# Shaping a minibinder for gamma-glutamylcyclotransferase

A surface that mixes arginines with aromatic rings, prolines and exposed backbone poses a chemical problem: a binder must cover the nonpolar parts without leaving buried polar groups unpaired. Our target, gamma-glutamylcyclotransferase from Hyphomicrobiales, offers such a surface to a 63-residue helical minibinder. All structures and outcomes here come from computation, and no affinity has been measured.

Target: MDAGLIAWFGYGSLVNRATIGWAYEGAWPARLSGWRRHWRPRPDMPGFPAALLTVSADPEAGCDGLLVLDRVENLPALDRREGRYHRRLVDRAALSGVEVLPATCPVYVYEAMDHLPVHRDPPRILRSYLDVVMKGFLDEHGPDGLERFLQETFRFDMPIHEDRAAPVYPRHVPASAEERDLFDRLTASIQVE

Starting binder: MDFERFILDNRPDVERLVARFREWERDGSAENERRYEEALGAIEAKYGEEVADLLEDYLHSFH

In silico complex, binder last:
Amino acid sequence: MDAGLIAWFGYGSLVNRATIGWAYEGAWPARLSGWRRHWRPRPDMPGFPAALLTVSADPEAGCDGLLVLDRVENLPALDRREGRYHRRLVDRAALSGVEVLPATCPVYVYEAMDHLPVHRDPPRILRSYLDVVMKGFLDEHGPDGLERFLQETFRFDMPIHEDRAAPVYPRHVPASAEERDLFDRLTASIQVE
Amino acid sequence: MDFERFILDNRPDVERLVARFREWERDGSAENERRYEEALGAIEAKYGEEVADLLEDYLHSFH
């Protein structure tokens, strides 16, 4: 039964299950040690200088996310979704909750390619993207985990572009008015700091 | 060009392209690739090659 199974760790939009477009075998909130989540400029795209999330190896860091058990047949779909990211093998010992996975199941994380040029203008965090990510963390890790997402993510000093009325992020998923109010209060407190 | 304004002003065309891209993303079959290429071709015919290139980059660079 373990043949043909893999796992992957989502730390940004992939923490929001609504953004996963295929049937996977299971998903659980988890924590990955040895990797730091941070904002970075989106690779060279003419038009809008957006910021996107990535991770970098850092033995002193960790980040919460979503651990997903999946079929190997779905890796091409994930790779296409993560087209500007490298698929990296993760040490299973670095994961909380890894015991729910089959013992031989490899685990992957996607790290942004660093050789692509970036837009010359300073990047901005799209509100439409951030809402998707924050809703994922709220749903999977609760309010305390949403606050940890904000505290753990480096480069959150980038300004937020307010695009809810006309979302630029193509995987936008609406949040409730109550959720949006919560997200706004939390991000306002970290942006003034 | 103001890309954000283009998306806003032309949302139905952009959303049709996004839908075809996501179908291909989920299932890279020849049929889905053809449907995506047809949708992108319609964008090029209506708005020109520069816009089609920008939209293709937009879709592939947001994960």
């Amino acid at each position: 039964m373990d043949a043909g199974l893999i796992a992957w760790f989502g730390y940004g939009s992939l923490v929001n299950r609504a953004t996963i477009g295929w049937a996977y075998e299971g998903a659980w909130p988890a924590r990955l040690s040895g990797w730091r989540r941070h904002w970075r400029p989106r690779p060279d795209m003419p038009g809008f200088p957006a910021a996107l999330l990535t991770v970098s190896a850092d033995p002193e860091a960790g980040c919460d996310g979503l651990l997903v058990l999946d079929r190997v047949e779905n890796l091409p779909a994930l790779d296409r979704r993560e087209g500007r990211y490298h698929r990296r093998l993760v040490d299973r010992a670095a994961l909380s909750g890894v015991e729910v996975l089959p013992a031989t199941c490899p685990v992957y994380v996607y790290e942004a390619m660093d050789h692509l040029p970036v837009h010359r203008d300073p990047p901005r965090i799209l509100r439409s993207y951030l809402d998707v990510v924050m809703k994922g963390f709220l749903d999977e890790h609760g309010p305390d985990g949403l606050e940890r997402f904000l505290q753990e993510t480096f480069r959150f000093d980038m300004p937020i572009h307010e695009d809810r009325a006309a979302p630029v992020y193509p995987r936008h998923v609406p949040a409730s008015a109550e959720e949006r109010d919560l997200f706004d209060r939390l991000t306002a407190s970290i942006q003034v700091e | 060009m103001d890309f954000e304004r283009f998306i806003l002003d032309n949302r139905p065309d952009v959303e049709r392209l996004v839908a075809r891209f996501r179908e291909w993303e989920r299932d890279g079959s020849a049929e889905n690739e053809r449907r995506y290429e047809e949708a992108l071709g319609a964008i090029e015919a209506k708005y020109g090659e520069e816009v089609a290139d920008l939209l293709e980059d937009y879709l592939h660079s947001f994960h």

Each step is compared with the working design, the best so far. Substituted residues belong to the binder, and the partners they contact belong to the target.

## 1. S61→G and F62→W

In the binder's C-terminal loop, S61 rests against R42, while F62 touches R42, A50, L52, L126, Y169 and P170. Predicted affinity is higher, and both substitutions are kept.

W62 adds contact with F48 and Y129 and a backbone hydrogen bond to S13. The backbone of G61 bonds to R42, R81 and G83. Glycine's flexibility may help seat the larger ring, though their contributions cannot be separated.

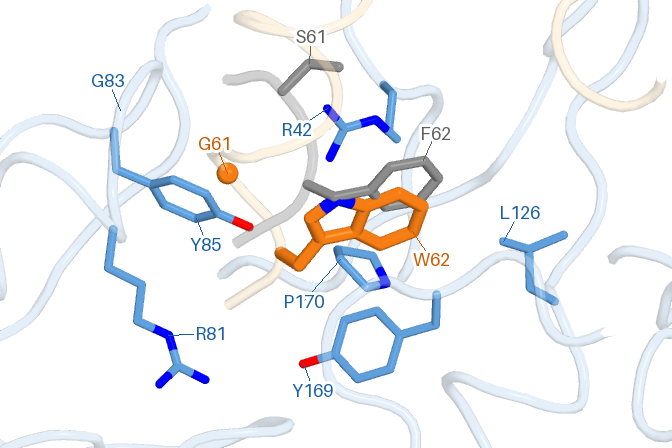
S61→G and F62→W near target R42, R81, Y169 and P170, with old side chains gray, new ones orange and target residues blue. Each close-up shows one of several predicted models, with close polar atoms joined by dashes; the text goes by what most predictions agree on, which may be fewer bonds.

## 2. W24→F and H60→L

W24, in helix 1, lies against R80. Loop residue H60 touches G83 and hydrogen-bonds to R42 and the backbone of R80. Computed binding goes down, so the working design stands.

F24 only grazes R80, and L60 retains just its backbone bond to R42. Both changes loosen contact with R80, a plausible cause.

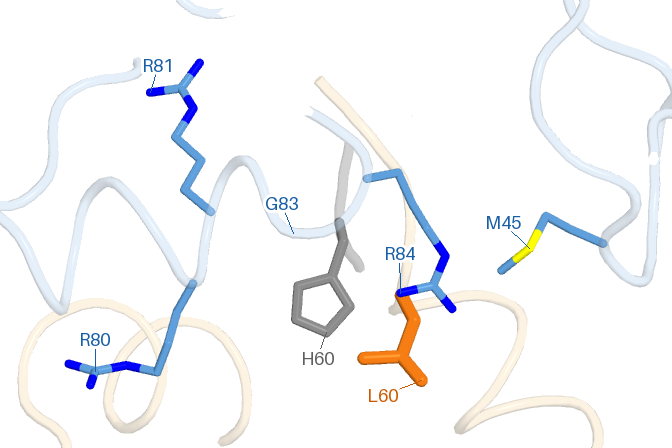
H60→L beside target R80, R81, G83 and R84.

## 3. D57→N and G61→R

D57, in helix 3, now forms a salt bridge with R84, while G61 makes its backbone bonds. The variant is predicted to bind far worse and is dropped.

N57 lies against M45 and P46 without the salt bridge. R61 loses the bonds to R81 and G83 and brings positive charge next to R84, probably adding repulsion.

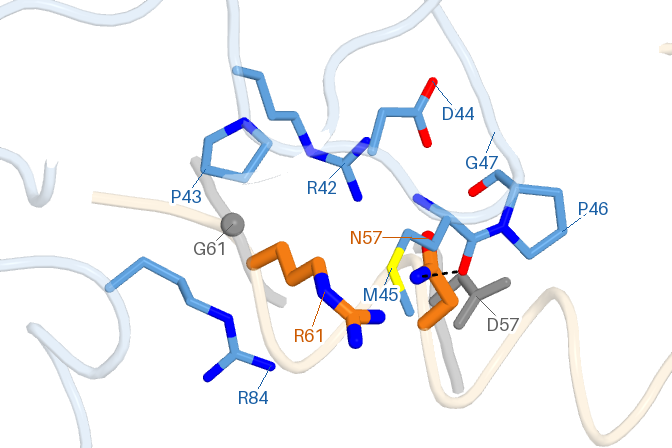
D57→N and G61→R near target R42, M45 and R84, with the old binder overlaid on the new pose.

## 4. D2→N and D57→Y

D2, at the N-terminus, brushes G47, and D57 pairs with R84. This combination is expected to enhance affinity and becomes the working design.

N2 remains peripheral. Y57 lies against R84, and the backbones of binder Y57 and H60 both gain hydrogen bonds to it. An aromatic ring can pack well along arginine, which may outweigh the lost salt bridge.

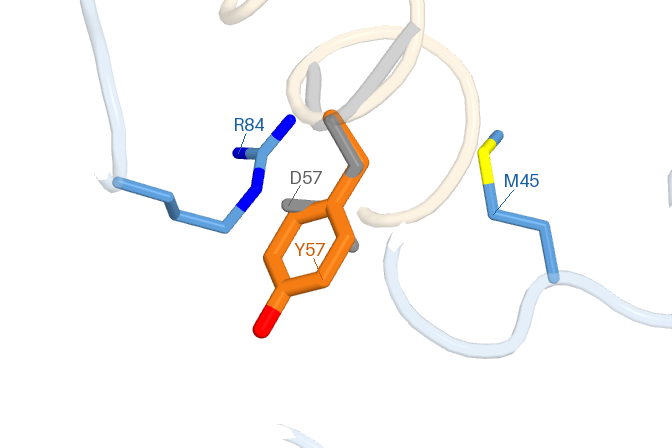
D57→Y beside target M45 and R84.

## 5. N2→D and L8→E

N2 skims P46 and G47, and L8 in helix 1 touches A166. Predicted affinity is essentially unchanged, and neither substitution is adopted.

E8 still reaches A166, and D2 hardly meets the target. Unless the effects cancel, both positions are tolerant, which points to Y57 as the source of the previous gain.

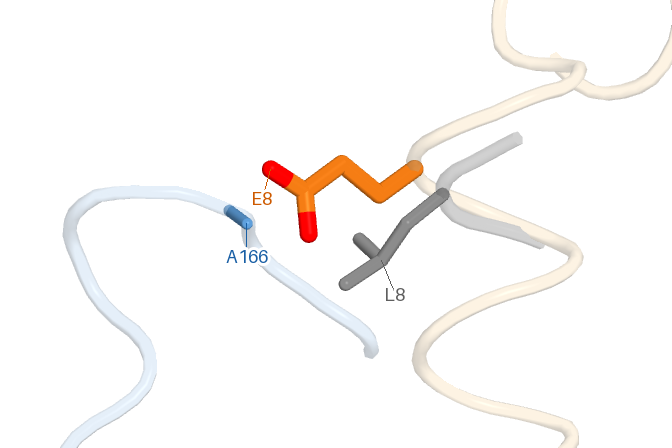
L8→E beside target A166.

## 6. Y57→R and G61→A

Y57 packs against R84, and the backbone of G61 bonds to R42 and R81. Computed binding goes down sharply, and the pair is discarded.

R57 touches P46 and A61 touches M45, with their former backbone bonds gone. Charge repulsion from R84, or a methyl group where the loop needs glycine, could explain the shift.

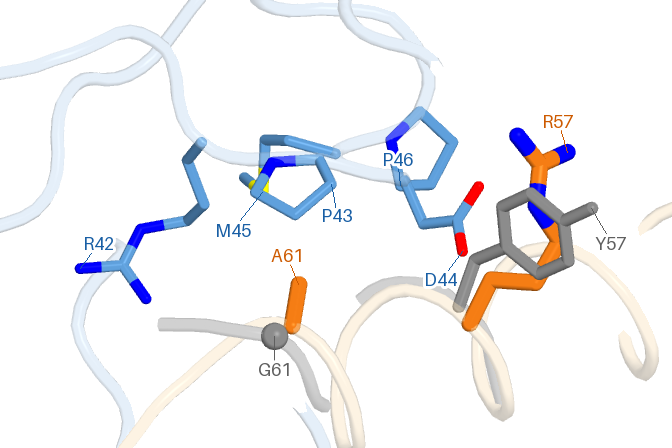
Y57→R and G61→A near target R42, M45 and P46, with the old binder overlaid on the new pose.

## 7. Y57→D and H63→W

Y57 covers R84. The terminal H63 sits among Y11, L14, E82 and Y85, hydrogen-bonding to E82 and the backbone of Y11. Predicted affinity is lower, so both original residues stay.

D57 restores the salt bridge. W63 reaches further, to W8, L78 and Y110, but loses histidine's side-chain bonds. Extra contact does not guarantee a gain, although removing Y57 might alone explain the decline.

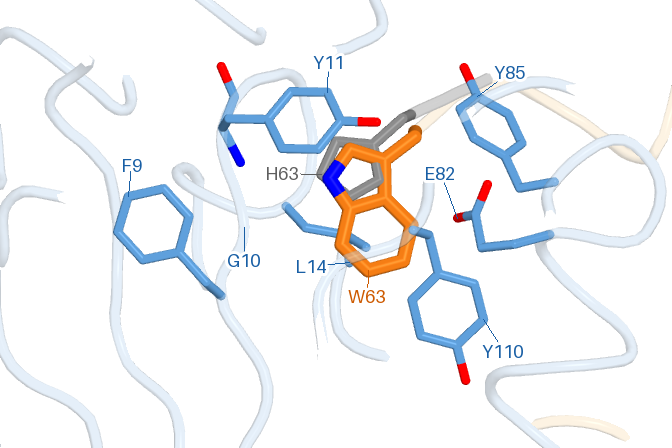
H63→W among target Y11, L14, E82, Y85 and Y110.

## 8. I7→A and Y58→V

I7, in helix 1, barely reaches V168. Y58, in helix 3, lies across V168 and P170 and hydrogen-bonds to the V168 backbone. The variant is predicted to bind much worse and is set aside.

Its placement is too uncertain to read new contacts. Valine lacks tyrosine's reach and hydroxyl, making Y58→V the likelier cause.

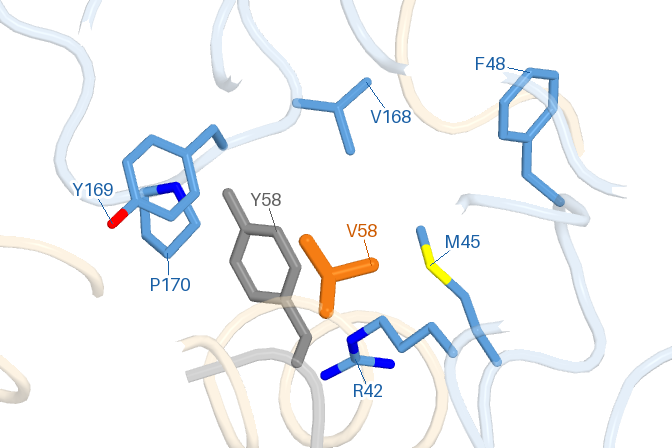
Y58→V near target F48, V168 and P170.

## 9. E25→R and H60→A

E25, in helix 1, touches W22 and forms a salt bridge with R171. H60 touches G83 and bonds through its backbone to R42 and R84. These substitutions are expected to reduce affinity greatly and are not kept.

No reliable binding arrangement emerges. Reversing the charge facing R171 is a reasonable suspect, but trimming H60 may also matter.

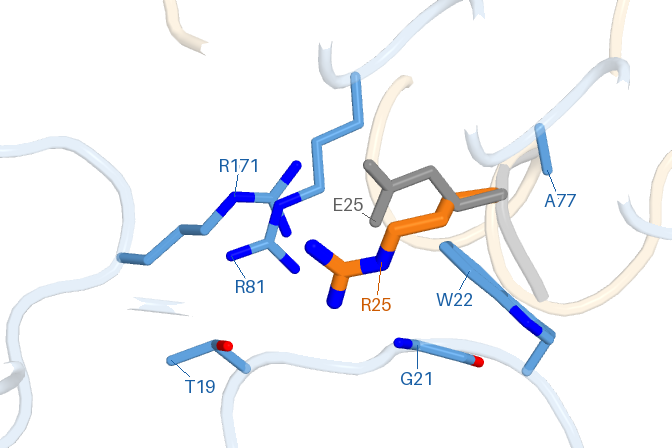
E25→R near target W22, R81 and R171, with the variant overlaid on the earlier design's pose.

## 10. Y58→W and W62→F

Y58 rests on V168 and P170, while W62 occupies the pocket lined by A50, L126, Y129 and Y169. Predicted affinity is far lower, leaving the working design in place.

W58 preserves tyrosine's contacts, but F62 loses A50, Y129 and the bond to S13. Poorer pocket filling would fit step 1, though the bulk of W58 could also displace the loop.

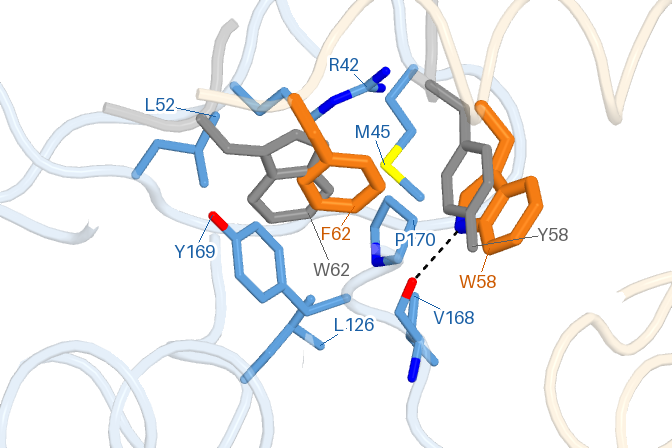
Y58→W and W62→F near target L126, V168, Y169 and P170.

## 11. Y57→L and H63→F

Y57 lies along R84, and H63 bonds to Y11 and E82. Computed binding goes down steeply, and neither change survives.

L57 touches P46 instead of R84. F63 still meets Y11, E82 and Y85, but its ring cannot make histidine's hydrogen bonds. Both losses probably contribute.

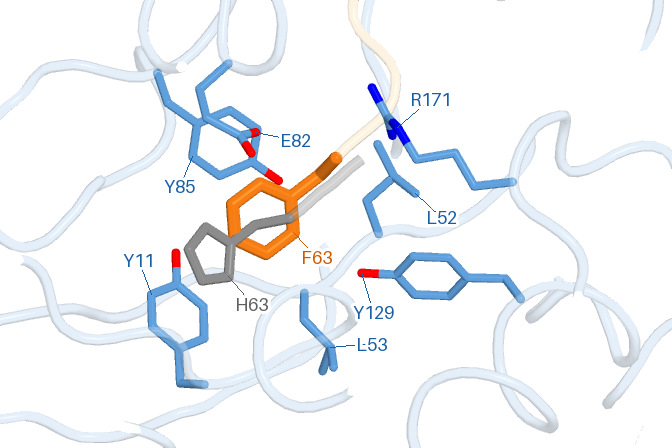
H63→F among target Y11, E82 and Y85.

## 12. E25→M and Y57→F

E25 pairs with R171, and Y57 both packs against and bonds to R84. This variant is predicted to bind far worse and is passed over.

M25 touches A77 and cannot form the salt bridge. F57 still contacts R84 but loses its backbone bond there. As in step 9, removing the acid is a suspect, though tyrosine's hydroxyl may matter too.

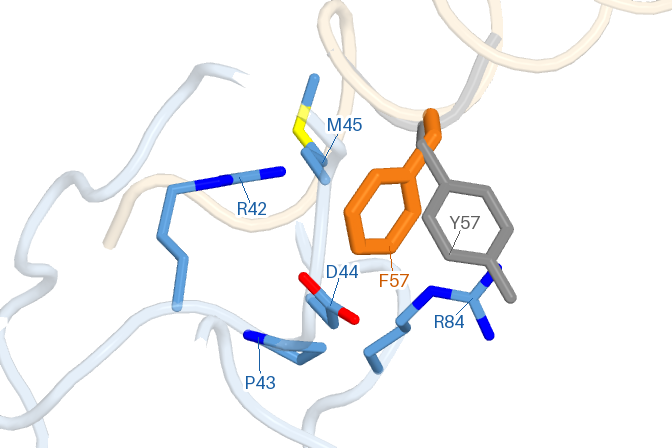
Y57→F near target P43, M45 and R84.

## 13. R11→P and Y58→H

Binder R11, in helix 1, hydrogen-bonds to the backbone of P167, near where Y58 meets V168 and P170. Predicted affinity is much lower, so the pair is abandoned.

H58 keeps tyrosine's partners, but P11 makes no lasting contact, and binder E4 loses H161. Proline may distort the helix, so histidine cannot be judged separately.

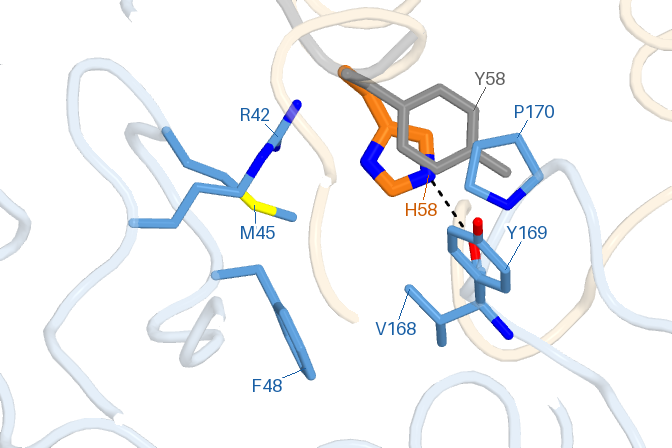
Y58→H near target V168, Y169 and P170.

## 14. F21→Y and Y57→S

F21, in helix 1, lightly touches R80 and R171, while Y57 covers R84. Computed binding goes down, and the working design is retained.

Y21 remains marginal. S57 gives up R84, and the binder's loop loses backbone bonds to R81 and S13. This suggests that Y57 helps position the neighboring loop.

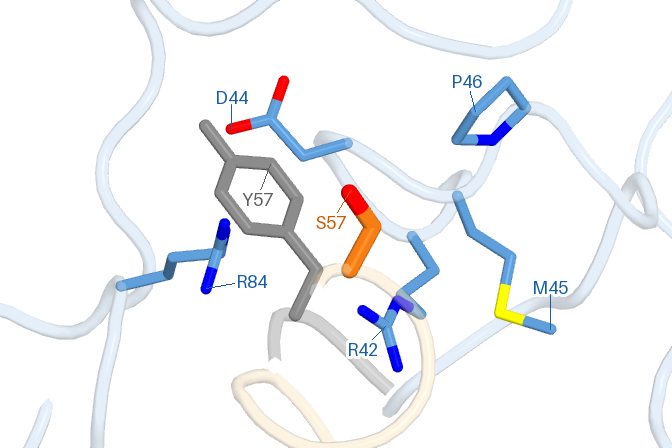
Y57→S near target R42, M45 and R84.

## 15. E4→M and H60→T

E4, in helix 1, touches F48, H161 and V168 and hydrogen-bonds to H161. H60 touches G83, with backbone bonds to R42 and R84. The pair is expected to enhance affinity and is carried forward.

M4 keeps the same packing partners and trades the H161 bond for a backbone bond with G47, while binder I7 gains contact with F48. T60 keeps its backbone bonds, touches R81 and adds a side-chain bond to R84. Either better nonpolar packing or the small hydroxyl-bearing side chain could be responsible.

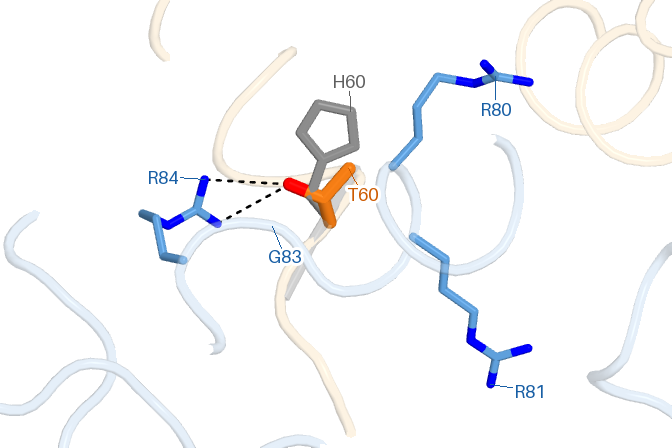
H60→T beside target R80, R81, G83 and R84.

## What this target wants from a binder

The best design carries D2→N, E4→M, D57→Y, H60→T, S61→G and F62→W. It is predicted to bind far better than the starting binder, with a confidently modelled interface.

Final binder: MNFMRFILDNRPDVERLVARFREWERDGSAENERRYEEALGAIEAKYGEEVADLLEYYLTGWH

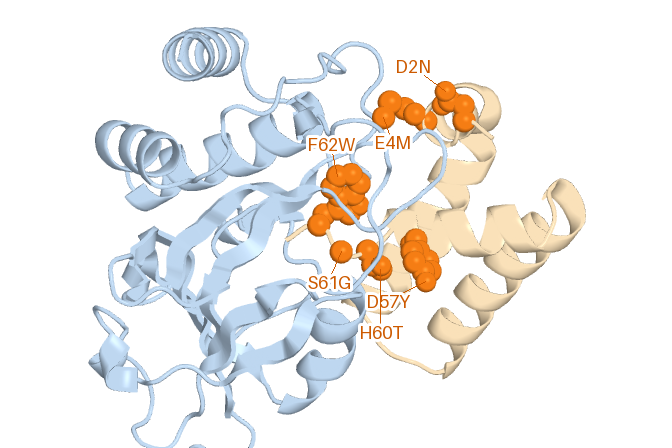
The final complex, with the target pale blue, the binder pale orange and side chains that differ from the start as orange spheres.

The predictions favor an interface centered on the binder's C-terminal residues: tyrosine at 57 against target R84, tyrosine at 58 over V168 and P170, and tryptophan at 62 in the pocket by Y129 and Y169. They also favor a small polar threonine at 60, glycine at 61, and histidine at 63 bonding to target Y11 and E82.

In helix 1, they favor methionine at 4 near target F48, arginine at 11 reaching P167, tryptophan at 24 against R80 and an acid at 25 facing R171. Positions 2 and 8 appear tolerant.

They disfavor positive charge facing the target's arginines, side chains at 61, proline within helix 1, and smaller replacements for the interface aromatics. Because substitutions come in pairs, each single-position preference remains an inference.